The target was a BrnT family toxin.

Target sequence: MAITYDPPKRGRTLAERGLDFEDAAVVFAGPVFTFEDIRQDYGECRVVTVGFLAGRMTIIIWTPRGQDRHVFSMRKANVREQKRYAPLIR

Starting antibody Fv: VH: EVTLKESGPALVKPTQTLTLTCTFSGFSSSKSFVSFGWIRQPPGKALEWLANIFIADHKIYNPSLKNRLTISKDTSKNQVVLTMTNMDPVDTATYYCARVLSLALEVWGQGTMVTVSS VL: DIQMTQSPSSLSASVGDRVTITCLASEDIDSSLAWYQQKPGKAPKLLIYAASTLQSGVPSRFSGSGSGTDYTLTISSLQPEDFATYYCQQYWSFPYTFGGGTKVEIK

Computed backbone of the complex, before any changes:
Amino acid sequence: MAITYDPPKRGRTLAERGLDFEDAAVVFAGPVFTFEDIRQDYGECRVVTVGFLAGRMTIIIWTPRGQDRHVFSMRKANVREQKRYAPLIR
Amino acid sequence: EVTLKESGPALVKPTQTLTLTCTFSGFSSSKSFVSFGWIRQPPGKALEWLANIFIADHKIYNPSLKNRLTISKDTSKNQVVLTMTNMDPVDTATYYCARVLSLALEVWGQGTMVTVSS
Amino acid sequence: DIQMTQSPSSLSASVGDRVTITCLASEDIDSSLAWYQQKPGKAPKLLIYAASTLQSGVPSRFSGSGSGTDYTLTISSLQPEDFATYYCQQYWSFPYTFGGGTKVEIK
């Protein structure tokens, strides 16, 4: 499955958070916890994946588009979220 | 448009294994992204969460009941199944299945009453 | 485990009254809180999630507020169809625990 995204959003996220949407593939390939979000973006389901990038717990918001994963957001989990999600990640 | 219906025995003897089936319908998108939970309510008492099954077959159980519960999902049959071993009269309750969305219990089934007695 | 303390356990009110129900979590649940309504013999119905977000199709007289450990469900003008038992539930950390319920009765 390929990663897609809005290129300006990728640039802003990399500049502001130091996280590259292209590295979402690394997170998806490792141990994860994934759940559907009640919110929808423009009629598309919103999926949350929690996993790891370079040892840091990382949260990705995405939607399936065909066989691709379209990434909306990528951020580091805070300490409370790390405690919350650690026992759920596999 | 999502609906859920629980089915199973109304009466179970102590020590027996309870098997409950939740049949779901009304999904317009991929069933592989749907998560479910089971909750029970003893007569006249509060709700108790039992188990969830998430995307990619991730399962979590109430730790107080962990060794008695098994949850599974068969999307080809539109079913979620809960098994609870070693039933006891204190397990008498209405059992509900629900769709989990944003980790909340968005849509509930009607419930099925299970009585445990000799 | 996170314990949810709900108060009052019951209340009587008249149609048109403003009703408030409180829910106290034993630790910070970061607004990962839902409110459910249950009428006798029926399944619970989701009213509010994320502490303050109204579920689709729920009347606007229902509102939720709070943060951290302290949460409130408010019914701004009680209607005859609102007589029910109300439950809070935290979904921050499993086991996902419920409050003991608040039974709202007509006076």

Binding was never measured; all structures and outcomes here are computed predictions.

## Step 1: Acids near the target's arginines

The first variant combined F to W at position H:54, I to Q at L:29, S to D at L:32 and W to E at L:92 (H: and L: mark the sequentially numbered heavy and light chains; target residues have no prefix). It was predicted to be a far weaker binder than the starting design, which remained the reference.

L:E92 formed salt bridges with R80 and R84, L:D32 paired with R84, and H:W54 reached F35, while L:Q29 made no lasting contact. However, the packing of L:W92 against both arginines and its backbone hydrogen bond to R84 disappeared. Charge pairing may have been a poor substitute for that broad ring, though no mutation was isolated.

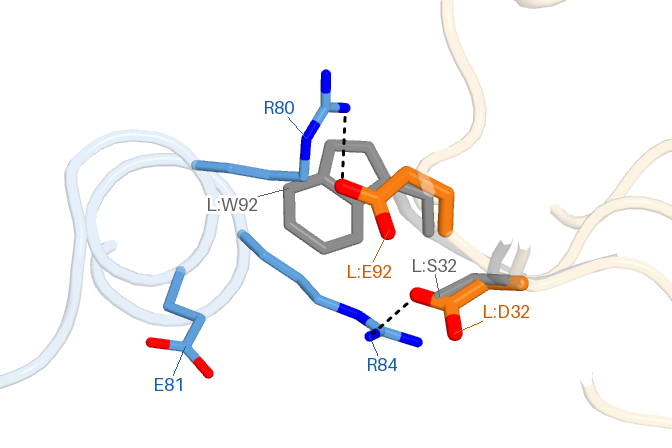
W to E at L:92 and S to D at L:32 near R80 and R84, with old side chains gray, new ones orange and target residues blue. Throughout, dashed lines are the polar contacts of just the one model drawn; a bond that most other predictions lack is treated as absent in the text.

## Step 2: Aspartate at H:35

With S to D at position H:35, the modelled binder engaged the target more strongly than the reference did, and replaced it.

The serine had made no stable contact. Aspartate lay against the target strand at F35 and E36 and hydrogen-bonded with E36, including to its backbone. These gains apparently outweighed the cost of bringing like charges together.

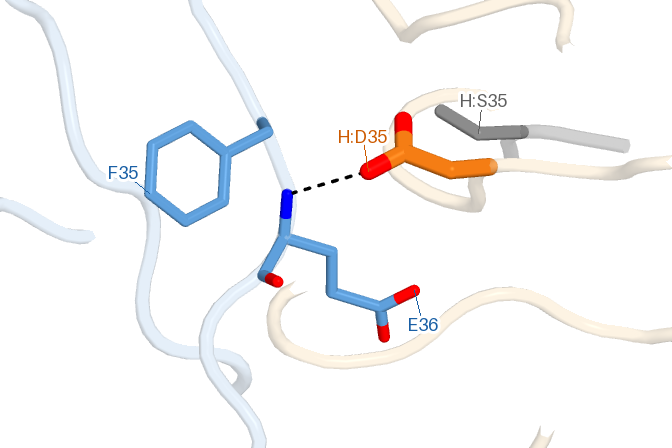
S to D at H:35 beside target F35 and E36.

## Step 3: Positions H:35, H:100 and L:92

Following D to V at position H:35, V to R at H:100 and W to Q at L:92, the predicted complex was much less stable. The reference was kept.

The variant could not be placed reliably, so its contacts were unknown. Valine cannot make aspartate's side-chain hydrogen bonds, and glutamine lacks the ring that had covered R80 and R84, but either explanation is conjecture.

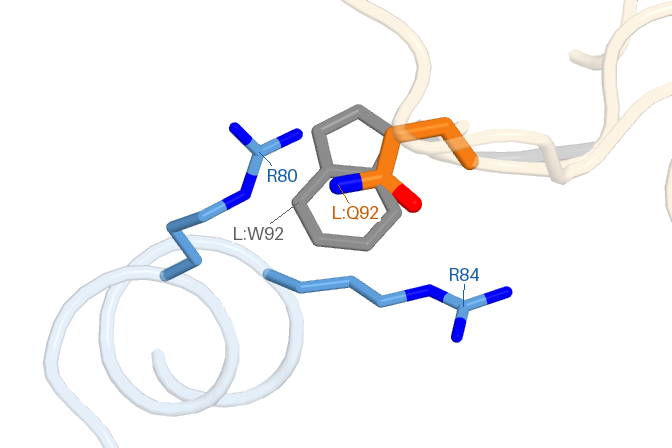
W to Q at L:92 near target R80 and R84, with the variant overlaid on the earlier pose.

## Step 4: Light-chain substitutions

With D to E at position L:28, S to D at L:32, Y to D at L:49 and Y to F at L:96, the computed association deteriorated sharply, and the mutations were dropped.

L:E28 kept the salt bridge to R80 but lost the packing, and L:D32 paired with R84. Framework residue L:Y49 had rested on I38, a contact aspartate did not replace, and L:F96 lost a marginal contact with L88. As in step 1, extra charge seemed not to repay lost packing, although both variants shared L:D32, which might itself have been harmful.

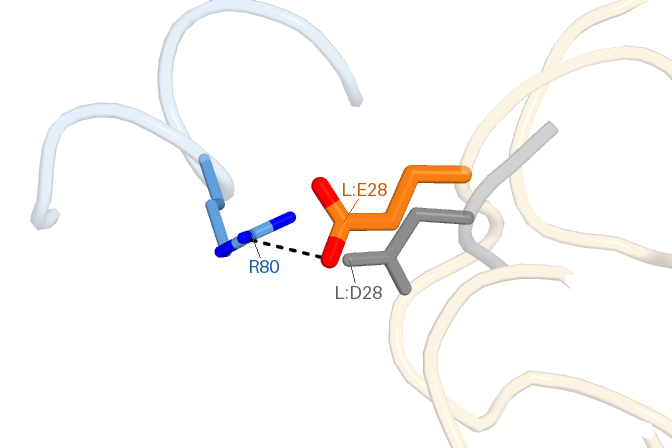
D to E at L:28 beside target R80.

## Step 5: Aromatic exchanges

After F to V at position H:54, V to F at H:100 and F to Y at L:94, predicted binding moved steeply downward. The reference stood.

H:F54 had spanned F33 and F35, whereas valine reached only F33. H:F100 still only grazed E36, L:Y94 stayed on L88, and H:I60 came away from L88. Thinner coverage of the target's hydrophobic residues was a plausible cause.

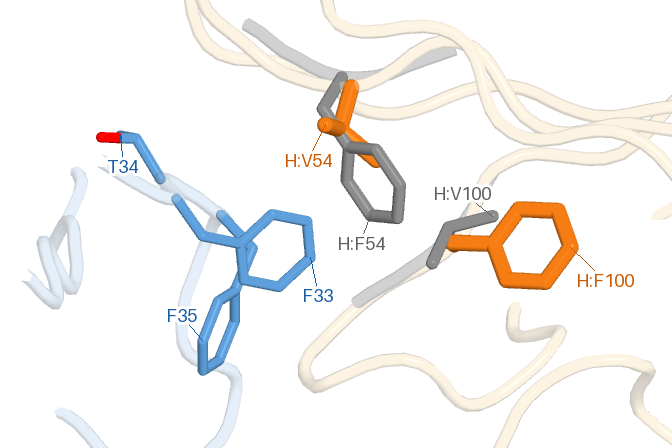
F to V at H:54 and V to F at H:100, with target F33, T34 and F35.

## Step 6: CDR-H3 and two aromatic positions

Next to the reference, a variant with F to Y at position H:33, R to N at H:99, S to M at H:102 and W to Q at L:92 was expected to bind far worse. It was discarded.

H:N99 lost the salt bridge to E36. H:M102 preserved the main-chain pairing with E36 but, lacking a hydroxyl, gave up serine's hydrogen bonds to D37 and the I38 backbone. H:Y33 traded W62 for C45 and V47, and L:Q92 hydrogen-bonded to R80 and R84. New light-chain salt bridges did not rescue the variant, suggesting that the polar contacts of CDR-H3 mattered.

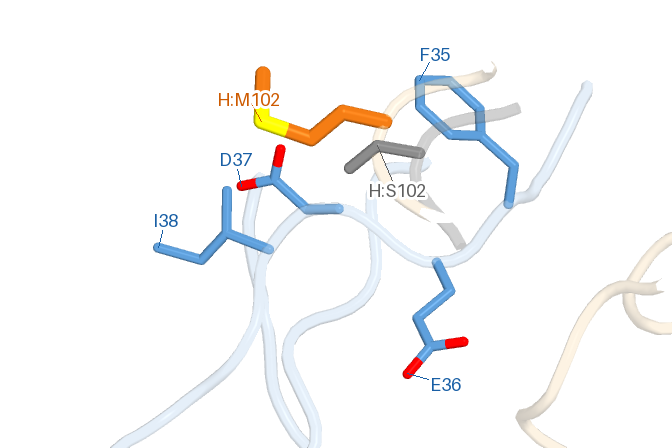
S to M at H:102 along target E36, D37 and I38.

## Step 7: Tyrosine at H:33

A variant carrying only F to Y at position H:33 was predicted to be neither appreciably stronger nor weaker, and the reference was unchanged.

Tyrosine kept the ring against W62 and P64 and extended to C45 and V47, without evident benefit. This mutation alone was therefore unlikely to explain step 6.

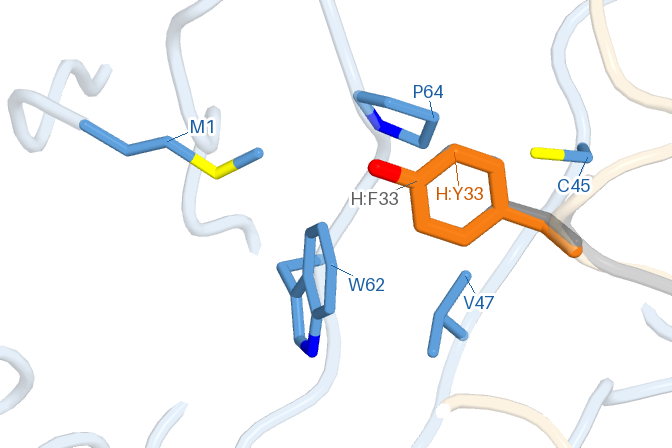
F to Y at H:33 among target C45, V47, W62 and P64.

## Step 8: The interface rim

With S to H at position H:29, K to E at H:59 and Q to E at L:55, the binder was modelled as engaging the target more strongly. It became the reference.

H:H29 now brushed G43 and C45, H:E59 approached R90, and H:F33 gained contact with C45, while L:E55 lost a faint contact with I38. Replacing a positive charge with a negative one near R90 may have helped, but such light contacts did not single out a cause.

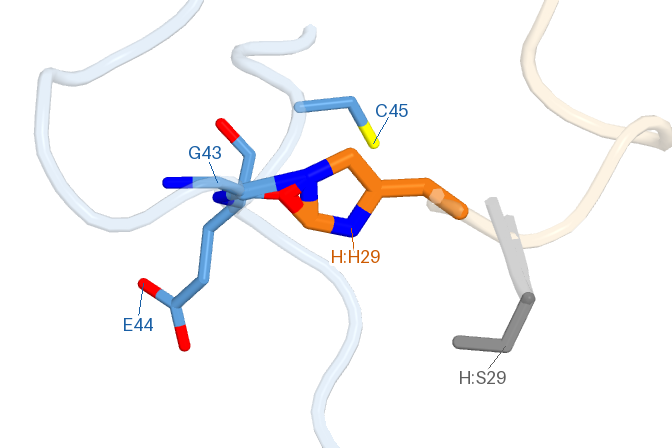
S to H at H:29 near target G43, E44 and C45.

## Step 9: Leucine at H:34

Following V to L at position H:34, the computed complex was about equally stable, and the mutation was not adopted.

Both side chains merely skimmed E36, so the extra carbon apparently had little to engage. H:I55 lost its contact with V47 at no clear cost.

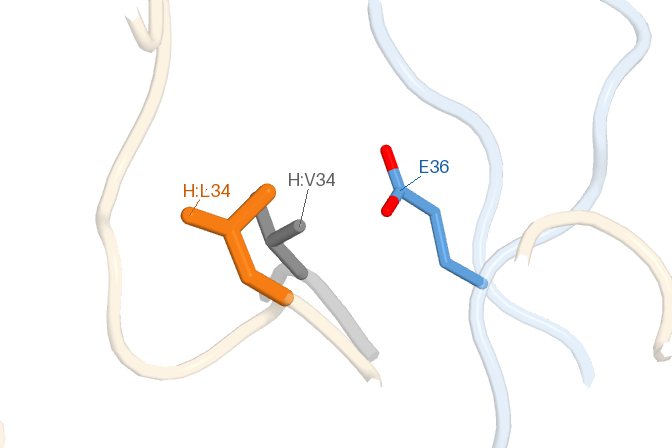
V to L at H:34 near target E36.

## Step 10: Positions H:35, L:29 and L:91

With D to H at position H:35, I to Q at L:29 and Y to M at L:91, the predicted association deteriorated greatly. The reference stayed.

Histidine still lay against F35 and E36 and bonded to the E36 backbone, L:M91 kept its backbone bond to R84, and L:Q29 remained marginal. H:I55 slipped off F35 and V47, perhaps displaced by the bulkier histidine, but the contacts did not fully explain so large a loss.

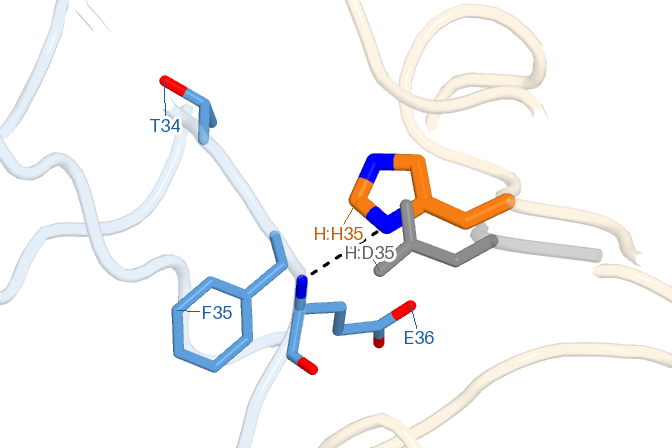
D to H at H:35 beside target T34, F35 and E36.

## Step 11: Positions H:55, H:101 and L:30

After I to V at position H:55, L to R at H:101 and D to S at L:30, modelled binding moved neither clearly up nor down. None was carried forward.

H:R101 added a salt bridge to E36 and a hydrogen bond to the D37 backbone. Meanwhile, the shorter H:V55 retained only T34, and L:S30 exchanged a salt bridge to R80 for a hydrogen bond. Gains and losses may have cancelled.

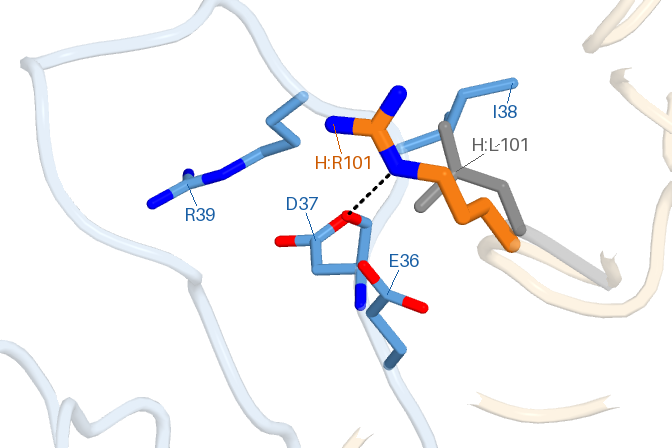
L to R at H:101 beside target E36, D37 and I38.

## Step 12: Positions H:33, H:58 and L:28

Compared with the reference, a variant with F to A at position H:33, H to D at H:58 and D to W at L:28 was predicted to bind much worse and was set aside.

No dependable binding geometry emerged. In the reference, H:F33 had covered C45, W62 and P64, H:H58 had contacted F33, L88 and R90, and L:D28 had paired with R80. Disturbing these separate patches together probably removed too much support.

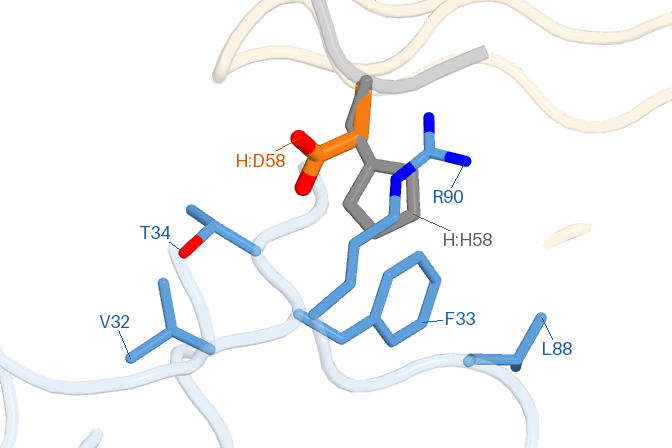
H to D at H:58 near target F33, L88 and R90, with the variant superimposed on the earlier pose.

## Step 13: Positions H:28, H:99, H:103 and L:96

This variant added S to N at position H:28, R to M at H:99, L to V at H:103 and Y to N at L:96. It was by far the weaker predicted binder, so the reference held.

Its placement was also uncertain. Methionine could not supply the charge that H:R99 had offered E36, and valine shortened a side chain that had rested on F35. These were likelier causes than the other mutations, whose positions had little or no target contact.

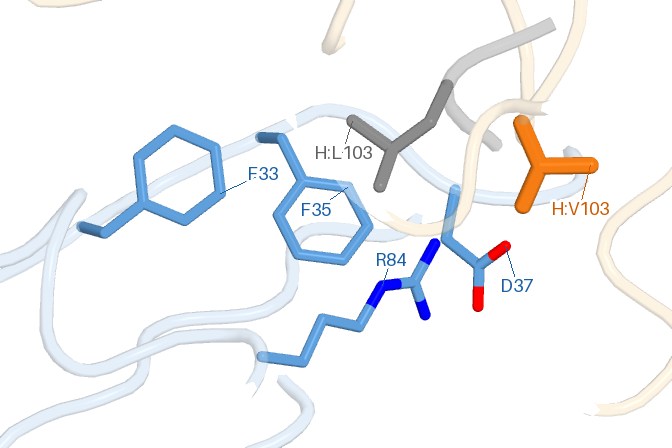
L to V at H:103 near target F33 and F35, with the variant placed in the earlier pose.

## Step 14: CDR-H1 and H:106

With S to D at position H:30, F to Y at H:33, V to L at H:34 and E to H at H:106, the binder was computed to engage the target more strongly and became the reference.

H:H106 settled against I38, where glutamate had made no lasting contact. H:Y33 added V47, H:L34 stayed marginal and H:D30 remained off the target. The H:33 and H:34 mutations had each been neutral alone, which made H:H106 a plausible contributor, though a combined effect was also possible.

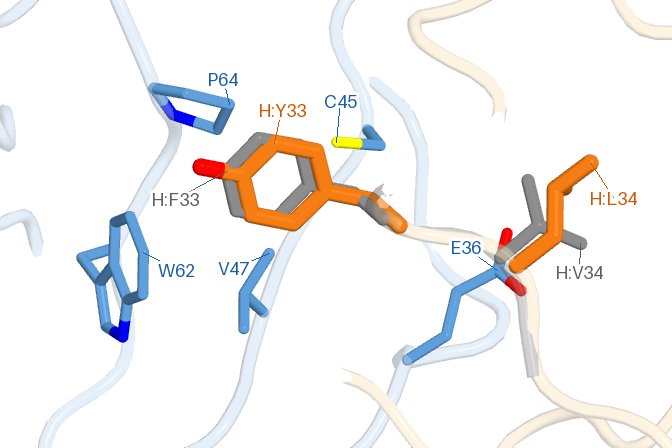
F to Y at H:33 and V to L at H:34, with target E36, C45, V47, W62 and P64.

## Step 15: Positions H:33, H:60 and L:28

Following Y to D at position H:33, I to L at H:60 and D to S at L:28, the modelled complex was far less stable. The reference was retained.

H:D33 left the patch formed by C45, V47, W62 and P64, a nonpolar surface that presumably suited a ring better than a small acid. L:S28 also lost R80, and H:H29 lost E36 and C45, whereas H:L60 still met L88.

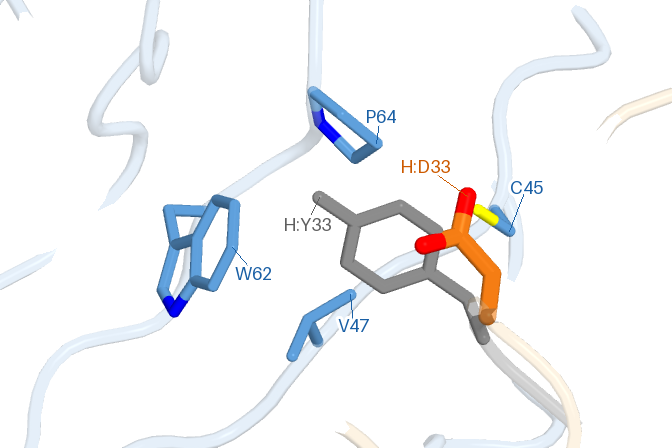
Y to D at H:33 near target C45, V47, W62 and P64.

## Step 16: Less polar CDR-H1 residues

With H to V at position H:29, Y to F at H:33 and D to T at H:35, the predicted association deteriorated, and the variant was dropped.

H:F33 kept most of its patch, but H:V29 lost the hydrogen bond to E36, and H:T35, like the original serine, made no stable contact. A new salt bridge between H:E59 and R90 apparently could not offset the reduced contact with E36.

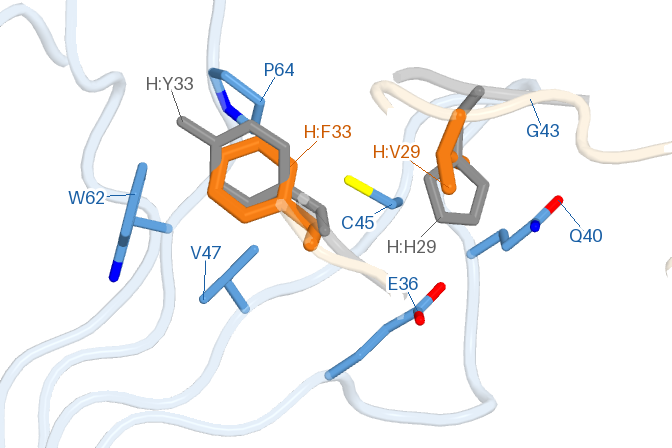
Y to F at H:33 and H to V at H:29, with target E36, C45, V47, W62 and P64.

## Step 17: Asparagine at H:57

After D to N at position H:57, computed binding stayed roughly level, leaving the reference in place.

Aspartate had made no persistent contact and asparagine only brushed R90, so this charge seemed to matter little.

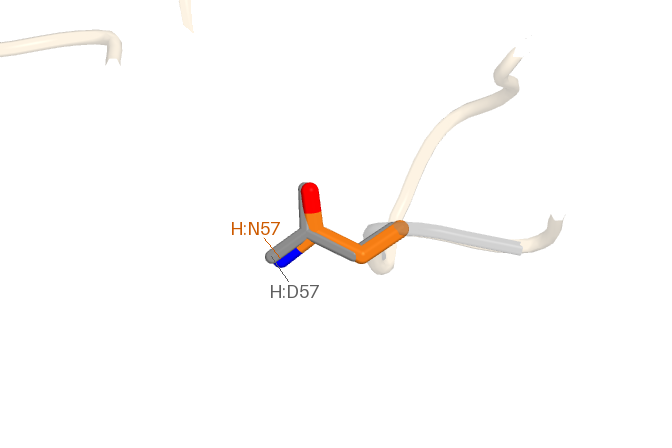
D to N at H:57, with no target residue near enough to draw.

## Step 18: Positions H:31, H:56, H:100 and L:93

Next to the reference, a variant with K to P at position H:31, A to G at H:56, V to I at H:100 and S to A at L:93 was predicted to bind better. All were kept.

The contacts did not explain the gain. H:I100 only skimmed E36, the other mutated residues stayed off the target, and H:D35 and H:I60 lost contacts. Proline and glycine may have altered the loops' preferred shapes.

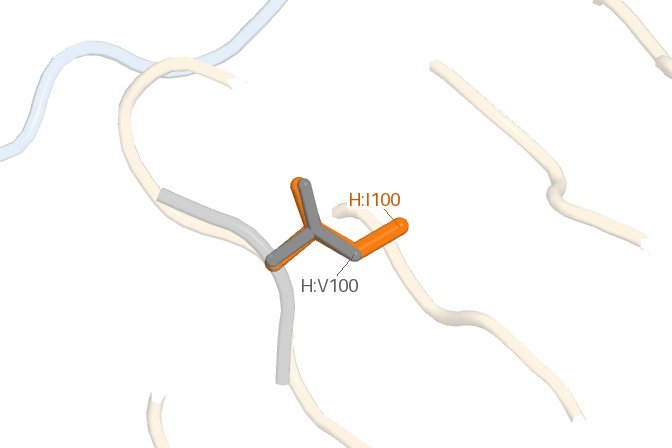
V to I at H:100, with no target residue close enough to show.

## What the predictions favored

The design from step 18 was the best overall, with a confidently modelled interface and far better predicted binding than the start.

Final sequence: VH: EVTLKESGPALVKPTQTLTLTCTFSGFSHDPSYLDFGWIRQPPGKALEWLANIFIGDHEIYNPSLKNRLTISKDTSKNQVVLTMTNMDPVDTATYYCARILSLALHVWGQGTMVTVSS VL: DIQMTQSPSSLSASVGDRVTITCLASEDIDSSLAWYQQKPGKAPKLLIYAASTLESGVPSRFSGSGSGTDYTLTISSLQPEDFATYYCQQYWAFPYTFGGGTKVEIK

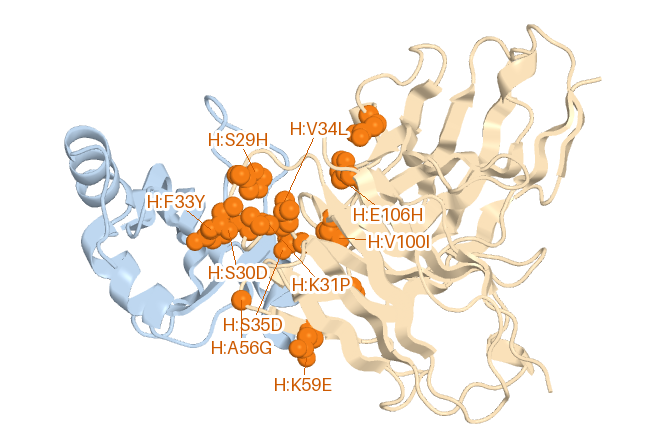
The final complex, with the target pale blue, the binder pale orange and side chains differing from the start as orange spheres.

The predictions favored polar partners along target residues E36 to I38: aspartate at H:35, the only mutation to improve the design alone, with arginine at H:99, serine at H:102 and histidine at H:29. Around these they favored broad packing, with phenylalanine or tyrosine at H:33 against W62 and P64, the hydrophobic H:F54, H:I55 and H:L103 around F35, and the rings of L:Y49 and H:H106 on I38. Near the target's C terminus, the best design kept L:W92 across R80 and R84, an acid at L:30 for R80, and H:H58 beside R90.

Most of these preferences were inferred from grouped mutations. Within that limit, the predictions argued against shrinking the contacting aromatics, trading them for acids even where salt bridges resulted, and removing the polar partners of E36 and D37.